# Shaping a nanobody against profilin

The target is profilin from Heteroconchia: MGTLEQMPSSWNEYIGTVLSDSGHVSRSAIYGISDSRKWASSAGFDVTSDEVRSLVVGFTDPSRLWKDGVHLGGRKYTCTRSESSLIVGRESADGNGCVIFRCCKCLVIGTHEGEAHPGGCYSVVTKLGEYLKEHGI

The starting nanobody, numbered sequentially rather than by an antibody scheme, is: EVQLVESGGGLVQPGGSLTLSCAASGSKRPIIDMAWYRQAPGKKRELVAGIWMGKRIKYMDSVKGRFTISRDNAKNSVYLQMNSLRAEDTAVYYCAAVQLTYGSPTLYWGQGTLVTVSS

This is the structural model for those sequences.
Amino acid sequence: MGTLEQMPSSWNEYIGTVLSDSGHVSRSAIYGISDSRKWASSAGFDVTSDEVRSLVVGFTDPSRLWKDGVHLGGRKYTCTRSESSLIVGRESADGNGCVIFRCCKCLVIGTHEGEAHPGGCYSVVTKLGEYLKEHGI
Amino acid sequence: EVQLVESGGGLVQPGGSLTLSCAASGSKRPIIDMAWYRQAPGKKRELVAGIWMGKRIKYMDSVKGRFTISRDNAKNSVYLQMNSLRAEDTAVYYCAAVQLTYGSPTLYWGQGTLVTVSS
Repeated sequence: MGTLEQMPSSWNEYIGTVLSDSGHVSRSAIYGISDSRKWASSAGFDVTSDEVRSLVVGFTDPSRLWKDGVHLGGRKYTCTRSESSLIVGRESADGNGCVIFRCCKCLVIGTHEGEAHPGGCYSVVTKLGEYLKEHGI
Repeated sequence: EVQLVESGGGLVQPGGSLTLSCAASGSKRPIIDMAWYRQAPGKKRELVAGIWMGKRIKYMDSVKGRFTISRDNAKNSVYLQMNSLRAEDTAVYYCAAVQLTYGSPTLYWGQGTLVTVSS
């Protein structure tokens, strides 16, 4: 958030301000857990309902994530970390990756490109996710 | 529904200091983001300082080192300490807050408090 910005009044503005403008997240989204509905996404980033349902299942039973990978918008990532509120994936060829945080009612999803961004993407996605979870979202 | 009430504005000499306060009321859910904006006559409203996710602080460049934003979560209040005030800081200052309600962020605005910096 280096420039003068309006306070967000939609989920799209929220992820733009917090995630995209960080400089560490190339694509981002928020999806509802119960209905797999898109609350927000960066332009062109469309995670399918099936992909969202697979992520939700993966938070309680990660066996398929370890075996089949993490799928976001048709791209596959190798699952490298799976915890009760956190899934991390990597695409080894180019240093690309993803971070998914499970809140109470939604998933916060961020991707990064290149090896210089994994820490930054992890940091902003998890901070937003933890904050939403603390507030029952 | 959230109501925001600003206070602390007034007339001050260049180089002087003021503290603005904004209290949020009428809400059972915590306010997640709070910020101060300002609007001078004939200009766009602009972000002065904000606190996102209760912790991430940003300032507009012209106020860095002079203004300090802080928040009291127990009181749902945000403060702006303004030091080394300049004539160009003259504006109506607005409190803004974002509350996460069912399914969507909602942005609330205060009525504004006038700050005049004049010799």

All structures and binding effects described here are predicted by computation, and none has been measured.

## The binder's CDR loops

Should L100F, in CDR3, be avoided? Not necessarily; predicted binding is about the same as for the parent, meaning the best design so far, which here is the starting nanobody. An aromatic ring replaces a branched hydrophobic side chain, but neither version settles into a reliable position on profilin, so there are no contacts to compare. The edit is not kept.

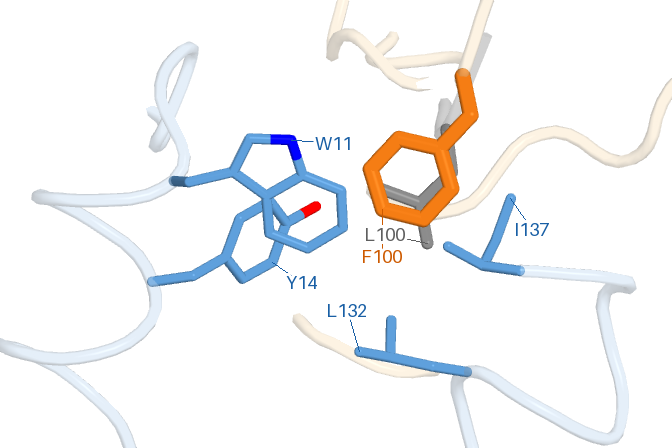
L100F is shown near target W11, Y14, L132 and I137, with the old side chain in gray, the new one in orange and target residues in blue. Each close-up shows one of several predicted models, with close polar atoms joined by dashes; a bond that most other predictions lack is treated as absent in the text.

In which direction does D33F, in CDR1, push predicted binding? Downward. A small acidic side chain gives way to a large nonpolar ring. With the placement of both parent and mutant uncertain, contacts cannot explain the loss. The binder keeps D33.

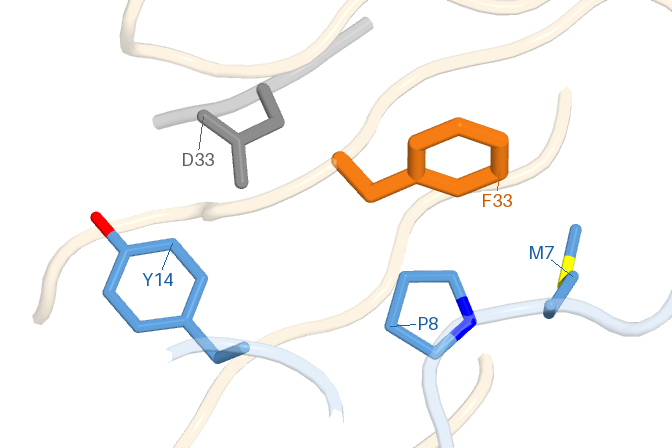
D33F is shown with target M7, P8 and Y14.

In what direction, if any, would D33I/W52K/S104R move binding to the target? Downward, by prediction. With an edit in each CDR, this mutant removes an acid and an aromatic ring and adds two basic side chains. It still has no dependable docking position, so the cause is unclear, and the parent stays.

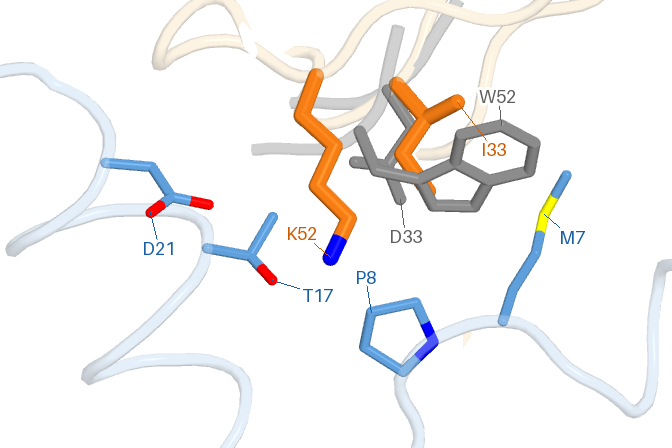
W52K and D33I are shown with target M7, P8, T17 and D21, with the old binder laid onto the new pose.

Does Y102L, in CDR3, make the binder–target association less stable? No, computed stability is about the same. Leucine lacks tyrosine's ring and hydroxyl, but without a well-defined complex on either side of the comparison, this says little about what the position prefers. The edit is set aside.

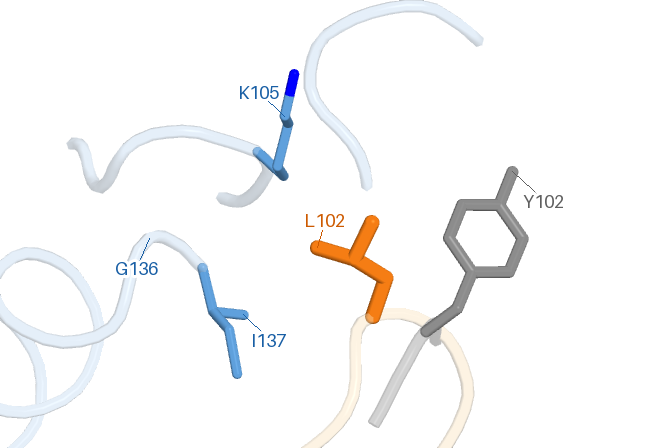
Y102L is shown with target K105, G136 and I137.

Is P105I, also in CDR3, a gain-of-affinity edit? Yes, predicted affinity improves greatly. The nanobody now takes up a well-defined position, with its I105 lying against target S9, S10, W11 and Y14, where the N-terminal loop runs into a helix.

Isoleucine offers a branched hydrophobic surface that suits those aromatic rings. Removing proline also frees the backbone, which may let CDR3 adopt a shape that fits. Either effect could contribute, but the gain belongs to this edit alone, and the mutant becomes the parent.

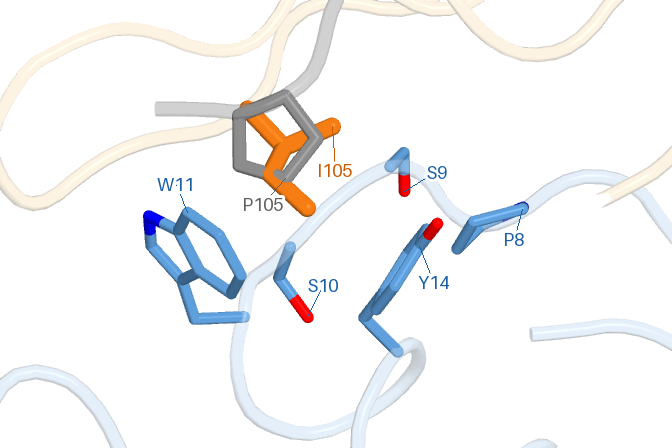
P105I is shown with target P8, S9, S10, W11 and Y14.

## Around the target's terminal helices

Should I32S/L100F/T101G, spanning CDR1 and CDR3, be avoided? No, it gives a large boost to predicted binding. In the parent, binder L100 touches target W11 and I137. F100 keeps these and also reaches target Y14, Y131, L132 and H135, bridging a largely aromatic patch between the N-terminal and C-terminal helices.

Binder T101 only grazes target W11 and W39, whereas G101 forms a backbone hydrogen bond to W11. Binder S32 does what I32 did, resting on target Y131 and H135 with a backbone hydrogen bond to Y131. Elsewhere, binder M53 gains contact with target Y14, and binder Y37 loses a hydrogen bond to target Q6.

The phenylalanine is a tempting explanation, perhaps helped by a more flexible glycine next door. Yet L100F alone was neutral in the starting nanobody, so the credit stays with the group. All three edits are carried forward.

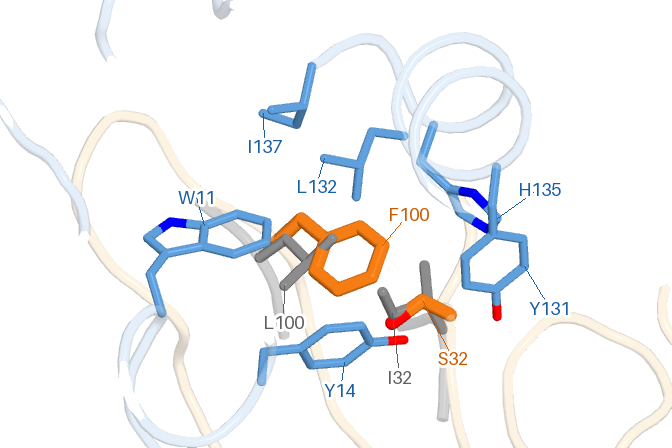
L100F and I32S are shown with target W11, Y14, Y131, L132, H135 and I137.

In which direction does P30G/M53Y/L107R push binding? Nowhere; the prediction stays about level. In CDR2, the flexible M53 fits among target Y14, V18, K127, L128 and Y131, while the stiffer tyrosine reaches only V18 and Y131. In CDR3, R107 retains leucine's contacts with target M7 and S9 and adds a hydrogen bond to the M7 backbone. CDR1 position 30 just skims target H135 either way, and binder S32 loses its backbone hydrogen bond. Gains and losses may cancel, and the parent is unchanged.

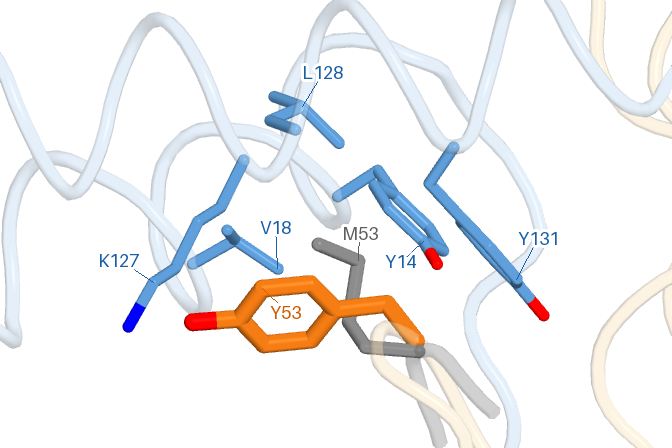
M53Y is shown with target Y14, V18, K127, L128 and Y131.

In what direction, if any, would R29M move predicted binding? In neither direction to speak of. This CDR1 arginine only brushes target I137, and methionine is just as loosely placed beside target H135 and G136. A side chain at the rim probably has little to win or lose, and R29 stays.

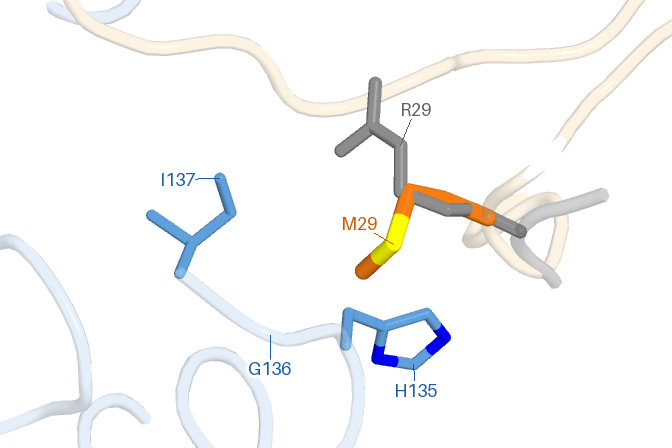
R29M is shown with target H135, G136 and I137.

## The loops facing target W11, Y14 and W39

Does W52G/V98D/Y102E make the association less stable? Yes, it is predicted to be far less stable, and the mutant can no longer be placed reliably. In the parent, W52 of CDR2 lies against target L4, and V98 of CDR3 against target M7 and P8. Binder Y102 hydrogen-bonds to target S34 and D35 and leans on D35, W39 and K105.

Stripping away the tryptophan and putting a charge beside nonpolar residues are both plausible costs, though the three edits cannot be separated here. The mutant is dropped.

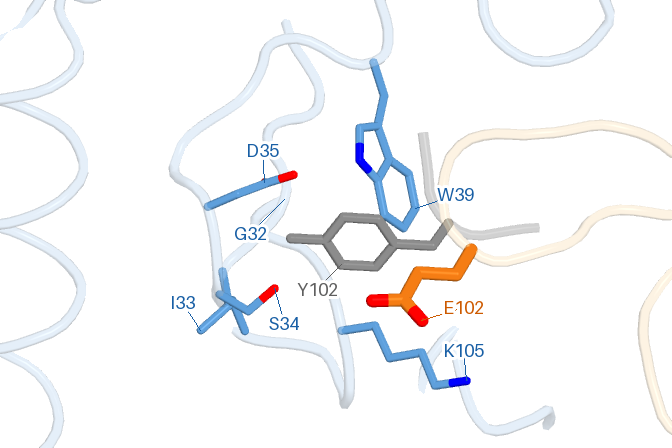
Y102E is shown with target G32, I33, S34, D35, W39 and K105.

Is D33N/G103S/S104T a gain-of-affinity combination? No, it sharply reduces predicted affinity. Binder D33 hydrogen-bonds to target Y14 and Y131, whose hydroxyls are good partners for a carboxylate. N33 loses these bonds and sits against target M7. Binder S32 picks up hydrogen bonds to the same tyrosines but gives up its former contacts.

In CDR3, the backbone hydrogen bond to target W11 passes from position 104 to the new S103, suggesting that the loop has slipped. Edits that look conservative can together rearrange a polar network, and these are discarded.

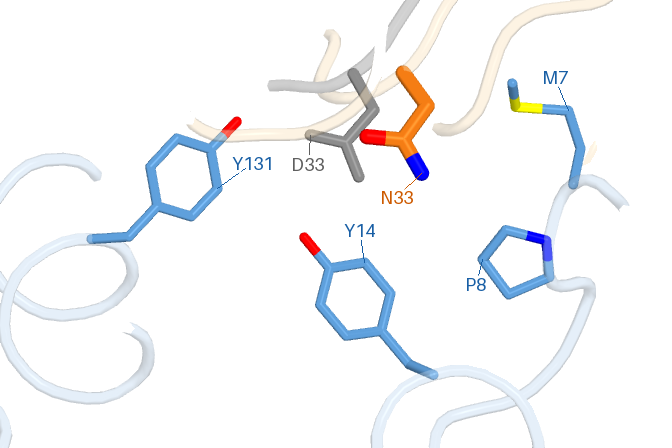
D33N is shown with target M7, P8, Y14 and Y131.

Should S32Y/D33V/G103Y be avoided? Yes, predicted binding drops steeply, and no trustworthy complex remains. Valine cannot make the side-chain hydrogen bonds that binder D33 forms with target Y14 and Y131. The new tyrosines also demand room where the parent has small residues, S32 beside target Y131 and H135, and G103 near target W11 and W39. Lost bonds, crowding or both may be responsible. The parent stands.

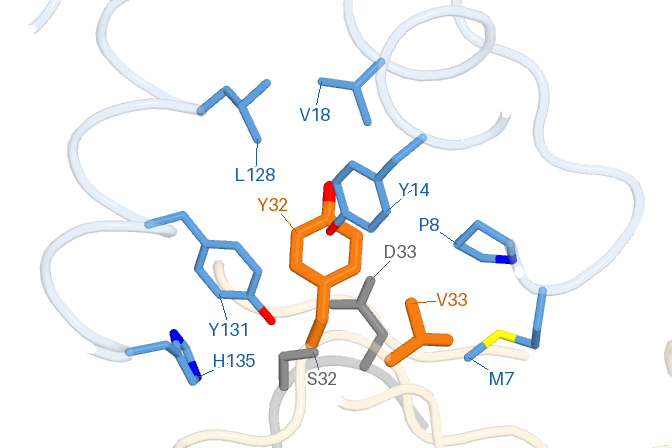
S32Y and D33V are shown with target M7, P8, Y14, V18, L128, Y131 and H135, with the mutant laid onto the parent's pose.

In which direction does S32E/Y102I/I105Y push modelled binding? Far downward. Binder E32 still touches target Y131 but loses the backbone hydrogen bond to it and the contact with H135. Binder I102 stays against target W39 and K105, without tyrosine's hydrogen bonds to S34 and D35.

Binder Y105 keeps isoleucine's partners and even adds a hydrogen bond to the backbone of target P8. However, binder G101 loses its bond to target W11, and binder M53 leaves target Y14, so the larger ring may be accommodated at its neighbours' expense. No single edit can be blamed, and none is kept.

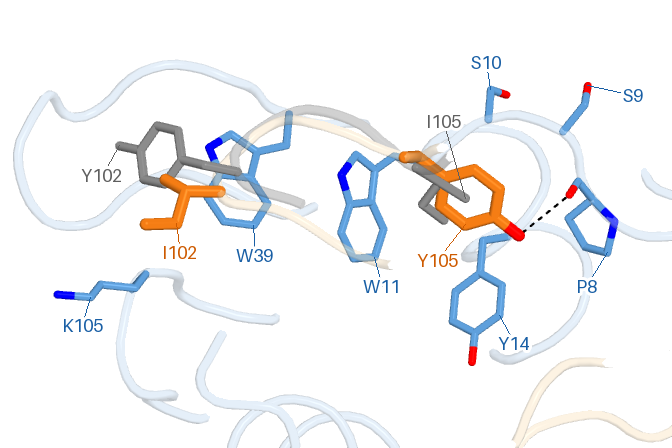
I105Y and Y102I are shown with target P8, S9, S10, W11, Y14, W39 and K105.

In what direction, if any, would A96F/G103L/S104R move binding? Strongly downward, according to the prediction. All three edits enlarge CDR3 residues. Binder A96 lightly touches target M7, but F96 finds no lasting partner. Binder L103 presses on target W39, which glycine only grazed, and binder R104 loses serine's backbone hydrogen bond to target W11.

The whole nanobody shifts, and its A35 and Y37 lose their hold on target M7. The added bulk seems not to fit the parent's binding position, and the edits are left behind.

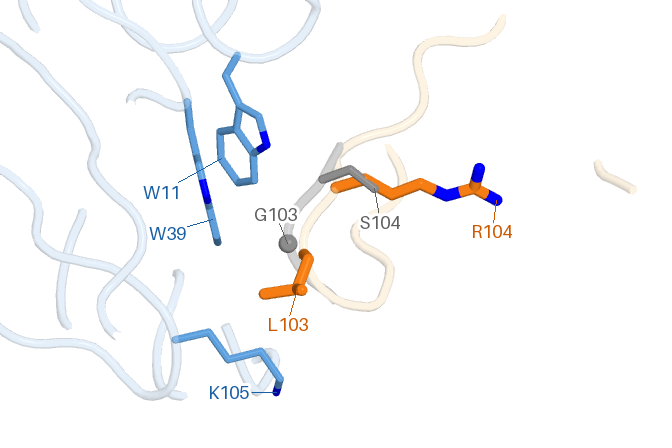
G103L and S104R are shown with target W11, W39 and K105, with the old binder laid onto the new pose.

Does D33I/F100Y/I105M make the complex less stable? Yes, computed stability falls a long way. Binder I33 touches target M7 and P8 in place of aspartate's hydrogen bonds to Y14 and Y131. Binder Y100 now bonds to those tyrosines but no longer reaches target L132 or H135, and binder S32 comes away from target Y131 and H135. Binder M105 keeps isoleucine's contacts and adds target P8.

One reading is that a hydroxyl at position 100 cannot replace the arrangement made by S32, D33 and F100, although the edits are not isolated. The parent is retained.

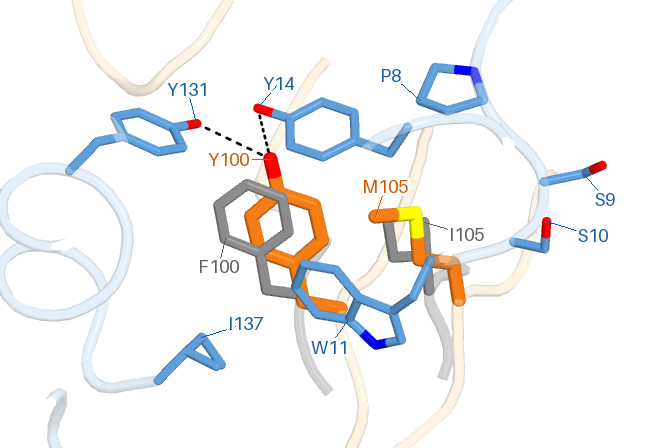
F100Y and I105M are shown with target P8, S9, S10, W11, Y14, Y131 and I137.

## The CDR3 tip and surrounding surface

Is S104E a gain-of-affinity edit? No, expected affinity is essentially unchanged. Serine and glutamate both hydrogen-bond to target W11 through the binder's backbone, so the side chain probably matters little while the loop holds its shape. The parent keeps its serine.

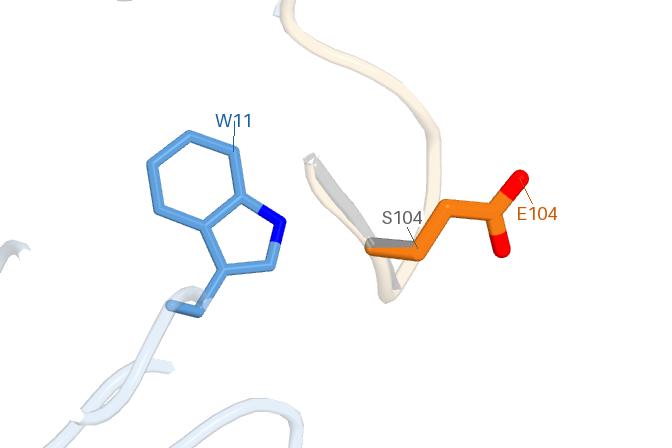
S104E is shown with target W11.

Should L107R, taken alone, be avoided? Not necessarily; it is predicted to be neutral. Arginine again preserves the contacts with target M7 and S9 and bonds to the M7 backbone, while binder framework residues Y37 and L47 gain contacts with target L4. The extra contacts bring no clear benefit, perhaps because hydrogen bonds to an exposed loop merely replace bonds to water. The edit is not adopted.

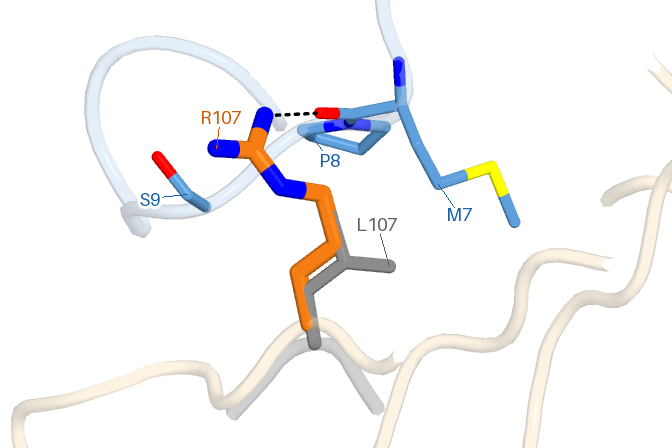
L107R is shown with target M7, P8 and S9.

In which direction does K55D/Y102E/S104E push predicted binding? Upward. In CDR2, K55 has no steady partner, whereas D55 forms a salt bridge with target K127. Binder E102 gives up tyrosine's hydrogen bonds to target S34 and D35, but stays against W39 and K105 and forms a salt bridge with that lysine. Binder E104 keeps the backbone bond to target W11.

Since S104E alone was neutral, pairing acids with the target's lysines is the likelier source of the gain, though neither pairing is tested separately. Y102E also appeared in the much poorer W52G/V98D/Y102E, which shows why an edit should not be judged from one combination. This mutant becomes the parent.

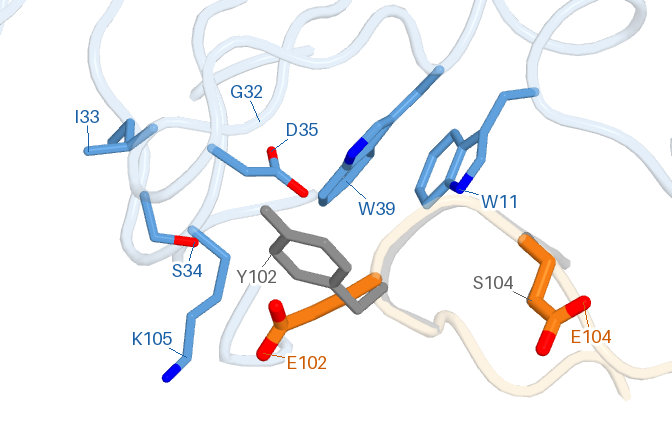
Y102E and S104E are shown with target W11, G32, I33, S34, D35, W39 and K105.

In what direction, if any, would E102F/E104I/L107Y move binding? None; the prediction stays about where it is. Binder F102 trades the salt bridge for broader packing across target G32, D35, W39 and K105. Binder I104 retains the backbone bond to target W11, though G101 loses its own, and binder Y107 sits more firmly on target S9 than leucine does. Added packing may offset the lost polar contacts. These edits are not carried forward.

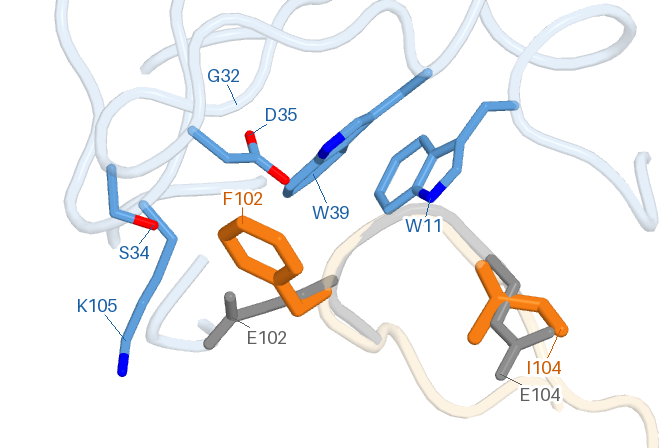
E102F and E104I are shown with target W11, G32, S34, D35, W39 and K105.

## The whole interface

The best design overall carries I32S/K55D/L100F/T101G/Y102E/S104E/P105I and is predicted to bind far better than the starting nanobody, with a confidently modelled interface.

Its sequence is: EVQLVESGGGLVQPGGSLTLSCAASGSKRPISDMAWYRQAPGKKRELVAGIWMGDRIKYMDSVKGRFTISRDNAKNSVYLQMNSLRAEDTAVYYCAAVQFGEGEITLYWGQGTLVTVSS

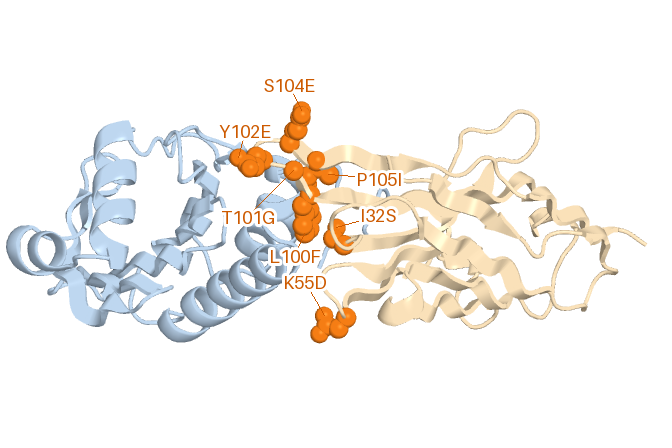
The final complex is shown with the target in pale blue, the binder in pale orange and the side chains that differ from the start as orange spheres.

The predictions favor a binder that covers the hydrophobic surface around profilin's W11, Y14 and Y131. Isoleucine at binder position 105 has the clearest support, joined by phenylalanine at 100 and methionine at 53 between the helices. Binder V98 adds packing on target Y14, while binder A35, Y37, L47 and W52 hold the target's N-terminal loop.

Around this core, they favor aspartate at binder position 33 to hydrogen-bond with target Y14 and Y131, and small residues at 32, 101 and 103. Acids at binder positions 55 and 102 suit target K127 and K105, although an aromatic ring also serves at 102. Binder positions 29 and 107 tolerate change, as does 104 when its backbone bond to target W11 survives.

The predictions argue against replacing binder D33 or enlarging G103, since every mutant that does so fares worse. They also disfavor the combination that strips W52 and puts a charge at 98. Most of these warnings come from grouped edits, so they apply more firmly to the combinations than to any one residue.